A proline sits in the loop just past the end of a helix in the bacterial cobalamin biosynthesis protein CbiX, its ring offering a small nonpolar surface beside exposed backbone. CbiX is the target here, and the binder is a helical miniprotein of 65 residues.

Target sequence: MVWLSRAFLDNEIRQESSMQAILLAAHGSRRAASNDEVRALTTHIAELLGESVPLVDAAFLELAKPSIAEGLESLIQRGATEIQIFPYFLAAGRHVVQDIPAEMAPIIAKYPQVTLRVATHLGANAALPQLIASALQSAP

Starting binder sequence: QFSPEFKVMARNFLDFMEMTKEVMDPKEAKKIIKEAWEYFKKTNLKKLSEEEFKYIEERYKEAQQ

Computed backbone of the complex, before any changes:
Amino acid sequence: MVWLSRAFLDNEIRQESSMQAILLAAHGSRRAASNDEVRALTTHIAELLGESVPLVDAAFLELAKPSIAEGLESLIQRGATEIQIFPYFLAAGRHVVQDIPAEMAPIIAKYPQVTLRVATHLGANAALPQLIASALQSAP
Amino acid sequence: QFSPEFKVMARNFLDFMEMTKEVMDPKEAKKIIKEAWEYFKKTNLKKLSEEEFKYIEERYKEAQQ
Repeated sequence: MVWLSRAFLDNEIRQESSMQAILLAAHGSRRAASNDEVRALTTHIAELLGESVPLVDAAFLELAKPSIAEGLESLIQRGATEIQIFPYFLAAGRHVVQDIPAEMAPIIAKYPQVTLRVATHLGANAALPQLIASALQSAP
Repeated sequence: QFSPEFKVMARNFLDFMEMTKEVMDPKEAKKIIKEAWEYFKKTNLKKLSEEEFKYIEERYKEAQQ
């Protein structure tokens, strides 16, 4: 990730008294129950994060609503000024990773004051191996 | 000379271009970045000074090389 010179853009750091949000981006499924499990997960994440991240929503690349662009716009219209997009899948094919930037493009252009970040997808997140290992460990 | 608002806009747009180039093939990245740039111009041209627009346009052109 390339960053601009610190001296050139330092003022952005001082404006972080703002509303943070998470968009959990899933592939989408023809099975409504699968999509509802993703939405239920966002409710649990919001409960864990409390007022520090008051908005946590789901969005889908295909087969379910909202789309990622629609989800981003909804969060922004509800006051989000910083959004973390979390790709919620265990394996990311090249097409899936490419689709997220395509969905972001019109939103970045329309709302350039809103900070959009993309997290490492779940399957490549450094915490996942530790999660699995912890589930298999027994206390000595 | 650059407004605080523009600095945020520029940082966000540059971060988007860099992320896009990291995750996809160069030809596809150029297409996505061009689409984002056209939207950016249409949406924000009236908000930017000539110097602000020139800065971000030059960064876009560099990203497309």

All structures and outcomes here are computed, not measured, with the effect of each substitution deduced from a predicted complex. Each step alters the template, meaning the best design so far. The starting binder is the first template, and it has no reliable predicted position on the target.

Problem: Step 1 makes R11Q in the binder's first helix, where Arg11 has no dependable target contacts. True or false: this weakens predicted binding.

Solution: False; predicted binding barely shifts. With a neutral glutamine in place of the positive charge, the binder still finds no settled position. The template keeps Arg11.

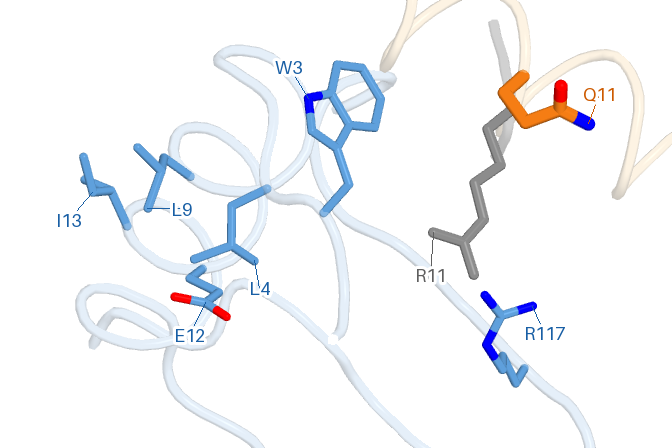
R11Q is shown near target Trp3, Glu12 and Arg117, with the old side chain gray, the new one orange and target residues blue. Dashes in these pictures mark polar contacts in a single prediction; only those that persist from model to model count as bonds in the text.

Problem: Step 2 makes P4S near the start of the first helix, where binder Pro4 has no established partner. Would this variant be expected to outcompete the template?

Solution: Plausibly not; they look evenly matched. Serine allows a more flexible backbone and adds a hydroxyl, but the placement remains uncertain. Pro4 stays.

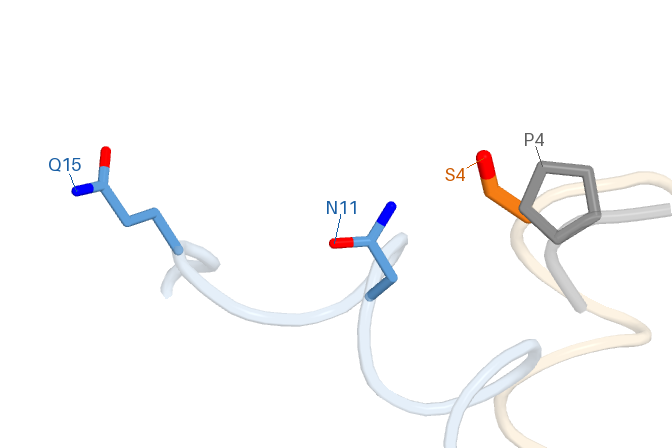
P4S is shown with target Asn11 and Gln15.

Problem: Step 3 makes E18A, replacing a first-helix glutamate with no known contacts. How would you describe the impact on predicted binding?

Solution: Negligible, most likely. Alanine suits a helix and removes a negative charge, yet no convincing complex emerges. The template is still the starting binder.

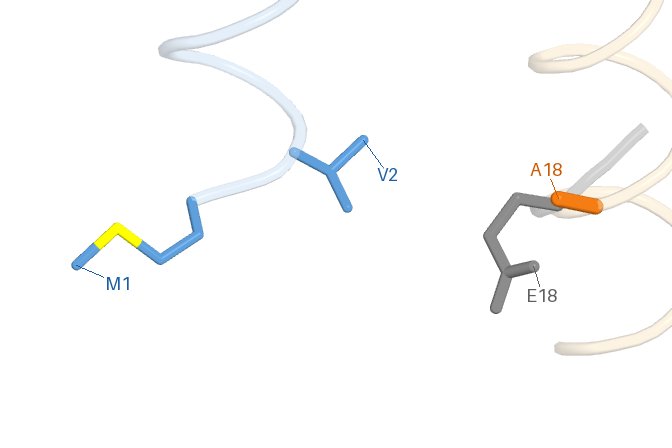
E18A is shown with target Met1 and Val2.

Problem: Step 4 makes V8K in the first helix, where binder Val8 has no reliable contacts. Which way does predicted affinity move?

Solution: Upward. The binder now takes a defined position, with Lys8 lying against target Gln113 and hydrogen bonding to its backbone. A long side chain ending in a hydrogen bond donor can probably reach a loop carbonyl that valine cannot use. V8K joins the template.

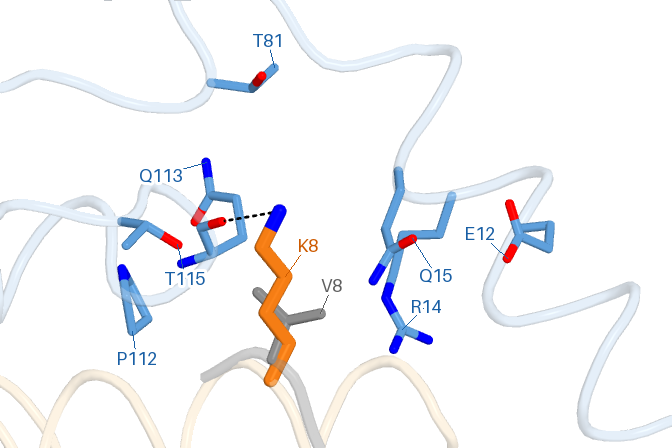
V8K is shown with target Pro112, Gln113 and Thr115.

Problem: Step 5 makes F16M. Binder Phe16, in the first helix, rests on Pro101, Met104, Ala105 and Ile108 of a target helix. By your best estimate, is binding strengthened, weakened or preserved?

Solution: Weakened, by this prediction. Met16 reaches only target Ala105 and Ile108. Binder Met9, Phe13 and Met24 pick up contacts, but binder Asn12 and Met19 lose their packing on target Thr115 and Val118. A broad ring seems to cover this nonpolar patch better than a slender chain does. Phe16 stays.

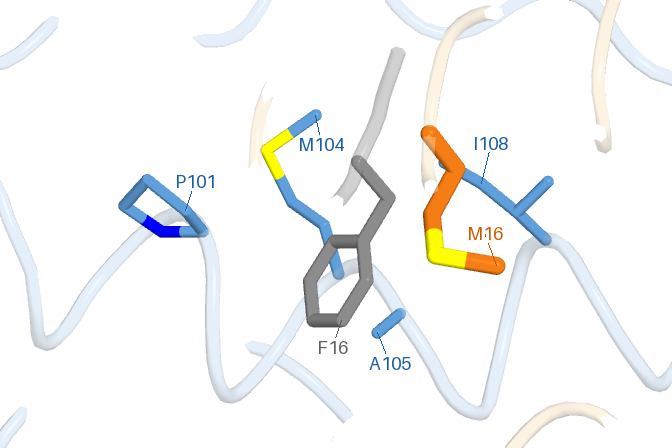
F16M is shown with target Pro101, Met104, Ala105 and Ile108.

Problem: Step 6 makes N44P in the second helix, where binder Asn44 only grazes target Ala109 and Pro112. True or false: this weakens predicted binding.

Solution: True, the model has it weaker. Pro44 makes no lasting contact, and binder Phe40 comes away from target Pro112. Proline lacks the backbone NH that a helix uses, so it may distort this stretch and displace its neighbors. The template keeps Asn44.

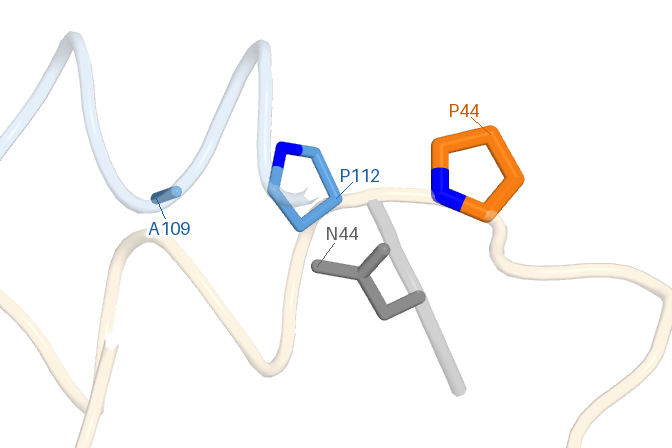
N44P is shown with target Ala109 and Pro112.

Problem: Step 7 combines E28F and N44D in the second helix. Binder Glu28 has no consistent contact, while Asn44 brushes target Ala109 and Pro112. Would this variant be expected to outcompete the template?

Solution: No, it would plausibly lose by a wide margin. The binder no longer has a reliable position. Aspartate could be poorly suited to the carbonyls at the end of the target helix, but the new phenylalanine could also be responsible. Neither substitution is kept.

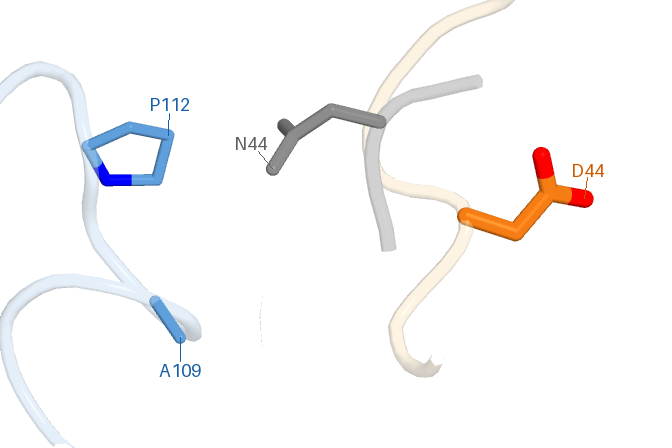
N44D is shown with target Ala109 and Pro112.

Problem: Step 8 makes A36F in the second helix, where binder Ala36 touches target Ala105. How would you describe the impact on predicted binding?

Solution: Strongly positive, most likely. Phe36 spans target Ala105, Ile108 and Ala109. Its neighbors adjust: binder Tyr39 moves from target Ala109 to Ala105, binder Phe40 moves from target Pro112 to Ala109, and binder Asn12 stops packing on target Thr115. The target's small alanines probably leave a hollow that the ring fills. A36F is carried forward.

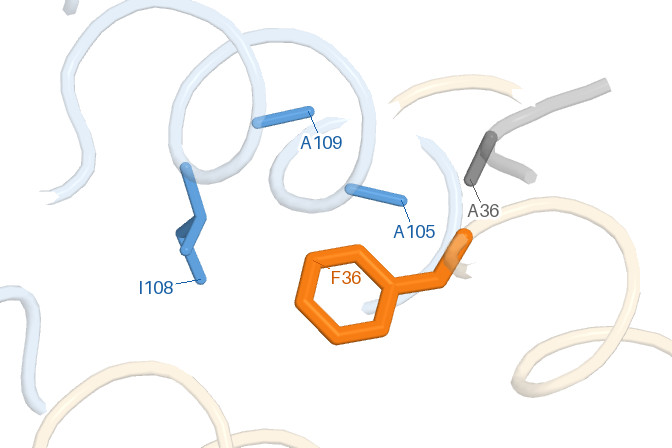
A36F is shown with target Ala105, Ile108 and Ala109.

Problem: Step 9 makes M9R in the first helix, where binder Met9 leans on target Pro112. Which way does predicted affinity move?

Solution: Sharply downward. With Arg9, the binder cannot be placed with confidence. A bulky, charged group is probably hard to accommodate against the nonpolar proline ring. Met9 stays.

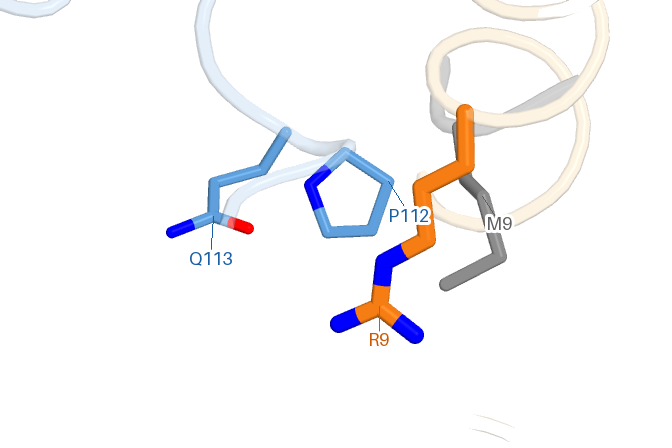
M9R is shown with target Pro112 and Gln113.

Problem: Step 10 makes Y39F in the second helix, where binder Tyr39 lies on target Ala105 and Pro106. What is your best estimate: stronger, weaker or unchanged binding?

Solution: Weaker, by this prediction. Phe39 touches the same residues, though binder Phe36 slips off target Ala109. The missing hydroxyl had no evident hydrogen bond to the target, so the contacts explain little beyond a possible shift in packing. Tyr39 remains in the template.

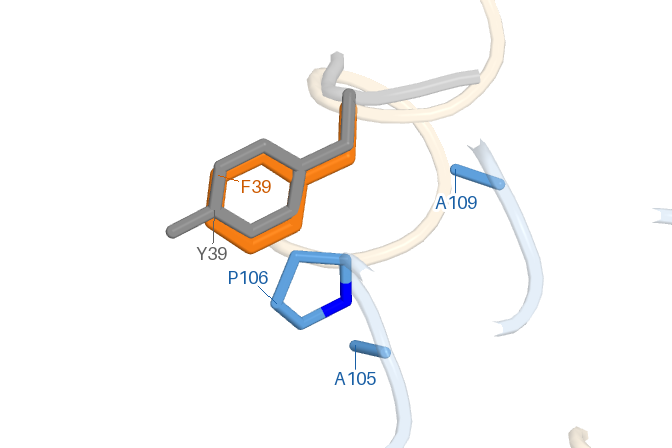
Y39F is shown with target Ala105, Pro106 and Ala109.

Problem: Step 11 pairs E35K with Y39L in the second helix. Binder Glu35 has no regular partner on the target, and Tyr39 touches target Ala105 and Pro106. True or false: the pair weakens predicted binding.

Solution: False, it is predicted to bind more strongly. Leu39 contacts only target Pro106, and Lys35 stays out of steady contact. Leucine may fit more easily beside binder Phe36, or the charge reversal may help indirectly; their shares cannot be separated. Both enter the template.

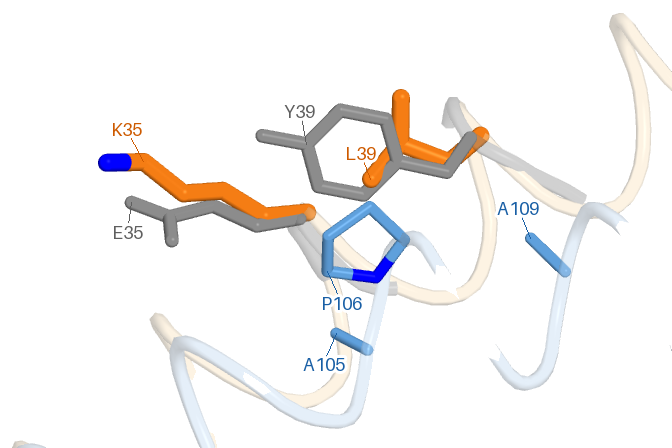
Y39L and E35K are shown with target Ala105, Pro106 and Ala109.

Problem: Step 12 makes M9A, shortening the binder methionine that rests on target Pro112. Would this variant be expected to outcompete the template?

Solution: No, it would plausibly fall far behind. Ala9 still touches target Pro112, so the contacts alone do not account for the drop. In this template, methionine's extra bulk may help support the interface or the binder's own fold. Met9 is retained.

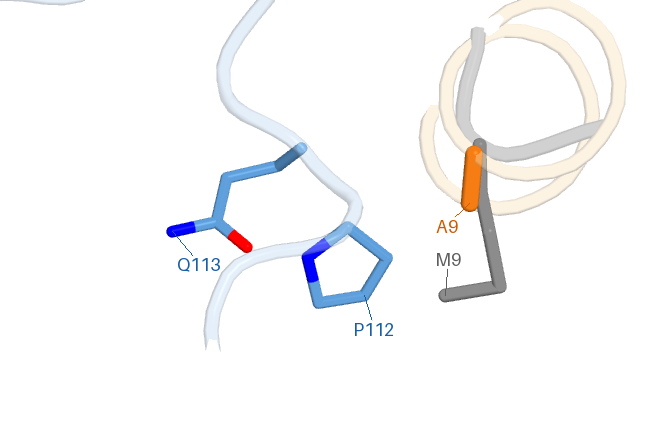
M9A is shown with target Pro112 and Gln113.

Problem: Step 13 combines F16D and F36I. Binder Phe16 covers target Pro101, Met104, Ala105 and Ile108, and binder Phe36 shares the last two. How would you describe the impact on predicted binding?

Solution: Strongly negative, most likely. The binder shifts. Asp16 touches target Ile108, hydrogen bonds to the Leu116 backbone and forms a salt bridge with Arg117, while binder Ile36 meets target Ala105, Ile108 and Ala109. Binder Lys8 loses its hydrogen bond, and binder Asn12 trades the backbone of target Pro112 and Val114 for that of Gln113. The new polar contacts apparently cannot make up for losing both rings and the earlier alignment. Neither substitution is kept.

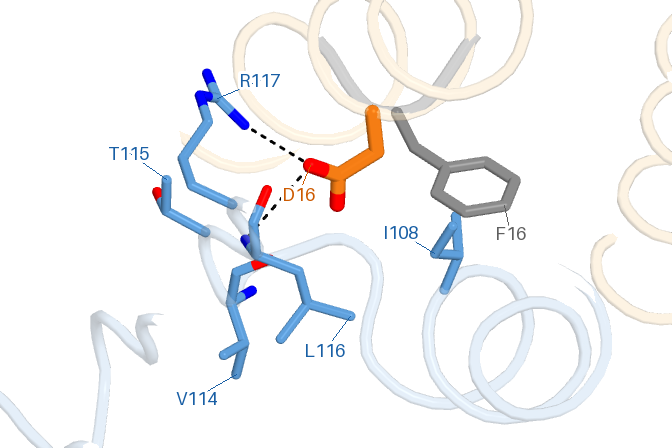
F16D is shown with target Ile108, Leu116 and Arg117, with the old binder laid onto the new pose.

Problem: Step 14 combines F16E and E28K. Binder Phe16 sits on the patch from target Pro101 to Ile108, and binder Glu28 just skims target Gln98. Which way does predicted affinity move?

Solution: Steeply downward. No dependable complex remains. Putting a carboxylate on a nonpolar patch is a likely cause, consistent with the other replacements of binder Phe16, although Lys28 may contribute. The template is unchanged.

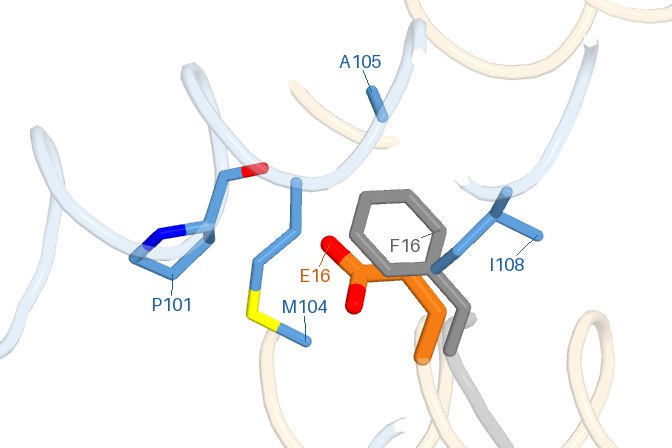
F16E is shown with target Pro101, Met104, Ala105 and Ile108.

Problem: Step 15 pairs T43Y in the second helix with Q64M in the third. Binder Thr43 touches target Ala109, and binder Gln64 has no persistent contact. By your best estimate, is binding strengthened, weakened or preserved?

Solution: Strengthened, by this prediction. Tyr43 extends over target Ala109 and Lys110, binder Phe40 regains target Pro112, and Met64 makes no steady contact. A ring lying along lysine's hydrocarbon stem is a plausible explanation, though neither substitution is tested alone. Both are carried forward.

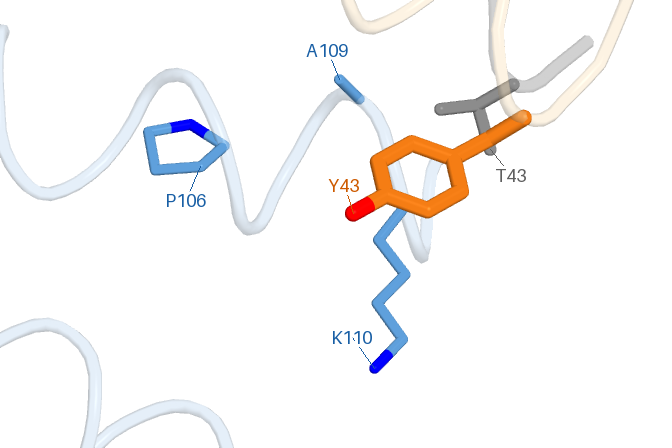
T43Y is shown with target Pro106, Ala109 and Lys110.

Problem: Step 16 makes Y43F, removing the hydroxyl from the binder ring that lies on target Ala109 and Lys110. True or false: this weakens predicted binding.

Solution: False; the computed binding hardly changes. Phe43 keeps the same partners, suggesting that the hydroxyl adds little to the ring's packing. The template keeps Tyr43.

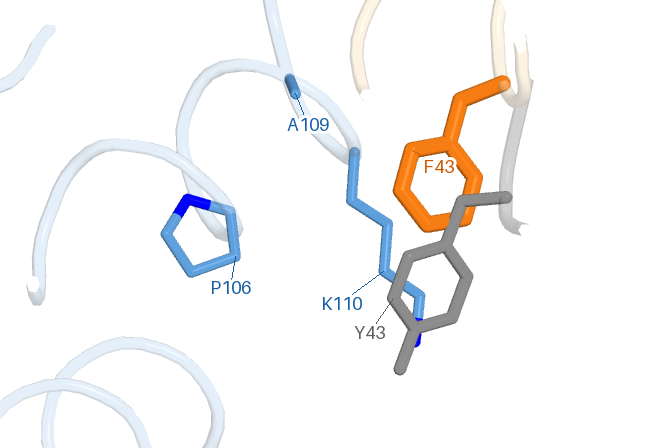
Y43F is shown with target Pro106, Ala109 and Lys110.

Problem: Step 17 combines M9A and F40Y. Binder Met9 touches target Pro112, and binder Phe40, in the second helix, touches target Ala109 and Pro112. Would this variant be expected to outcompete the template?

Solution: Plausibly not; they look about level. Ala9 still meets target Pro112, while Tyr40 keeps only target Ala109. M9A alone was very costly in step 12, so either Tyr40 or the substitutions from step 15 may compensate; the contacts do not say which. The template stays as it is.

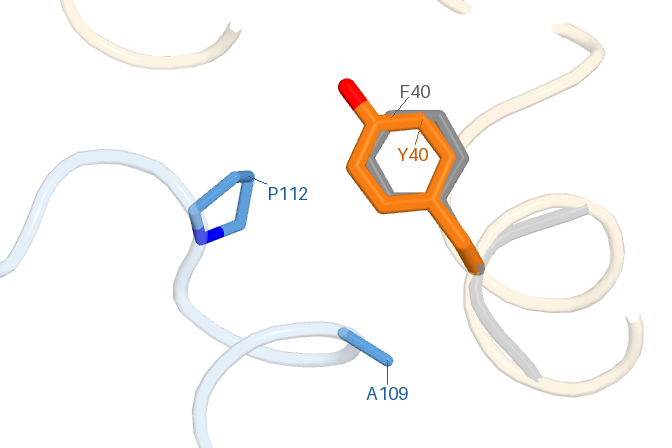
F40Y is shown with target Ala109 and Pro112, with the old binder laid onto the new pose.

The best design overall is the template from step 15, carrying V8K, E35K, A36F, Y39L, T43Y and Q64M. It has a confidently modelled interface and is predicted to bind far better than the starting binder.

Final binder sequence: QFSPEFKKMARNFLDFMEMTKEVMDPKEAKKIIKKFWELFKKYNLKKLSEEEFKYIEERYKEAMQ

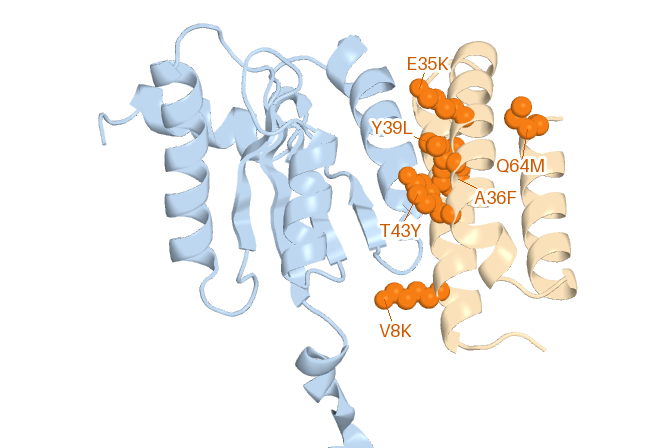
The whole final complex is shown with the target pale blue, the binder pale orange and the side chains that differ from the start as orange spheres.

The predictions favor a binder that covers the target helix from Val97 to Lys110 with nonpolar side chains. Aromatic rings at binder positions 16 and 36 form the center, together covering target Pro101, Met104, Ala105, Ile108 and Ala109. Binder Leu39, Phe40 and either tyrosine or phenylalanine at 43 extend that cover to target Pro106, Lys110 and Pro112. Binder Met19, Val23, Met24 and Ile32 pack toward the helix's other end, though none was varied.

At the target's loop, the predictions favor hydrogen bond donors that reach the backbone. Binder Lys8 bonds to target Gln113, and binder Asn12 to target Pro112 and Val114, as well as to Thr115. Binder Asn44 bonds to the backbone of target Ala109. Methionine is the safest choice at binder position 9, against target Pro112, since alanine is tolerated only alongside other substitutions.

The predictions disfavor arginine at binder position 9, methionine at 16, phenylalanine in place of tyrosine at 39, and proline at 44. Acidic residues at 16 or 44 also look best avoided, although they were tried only in combination.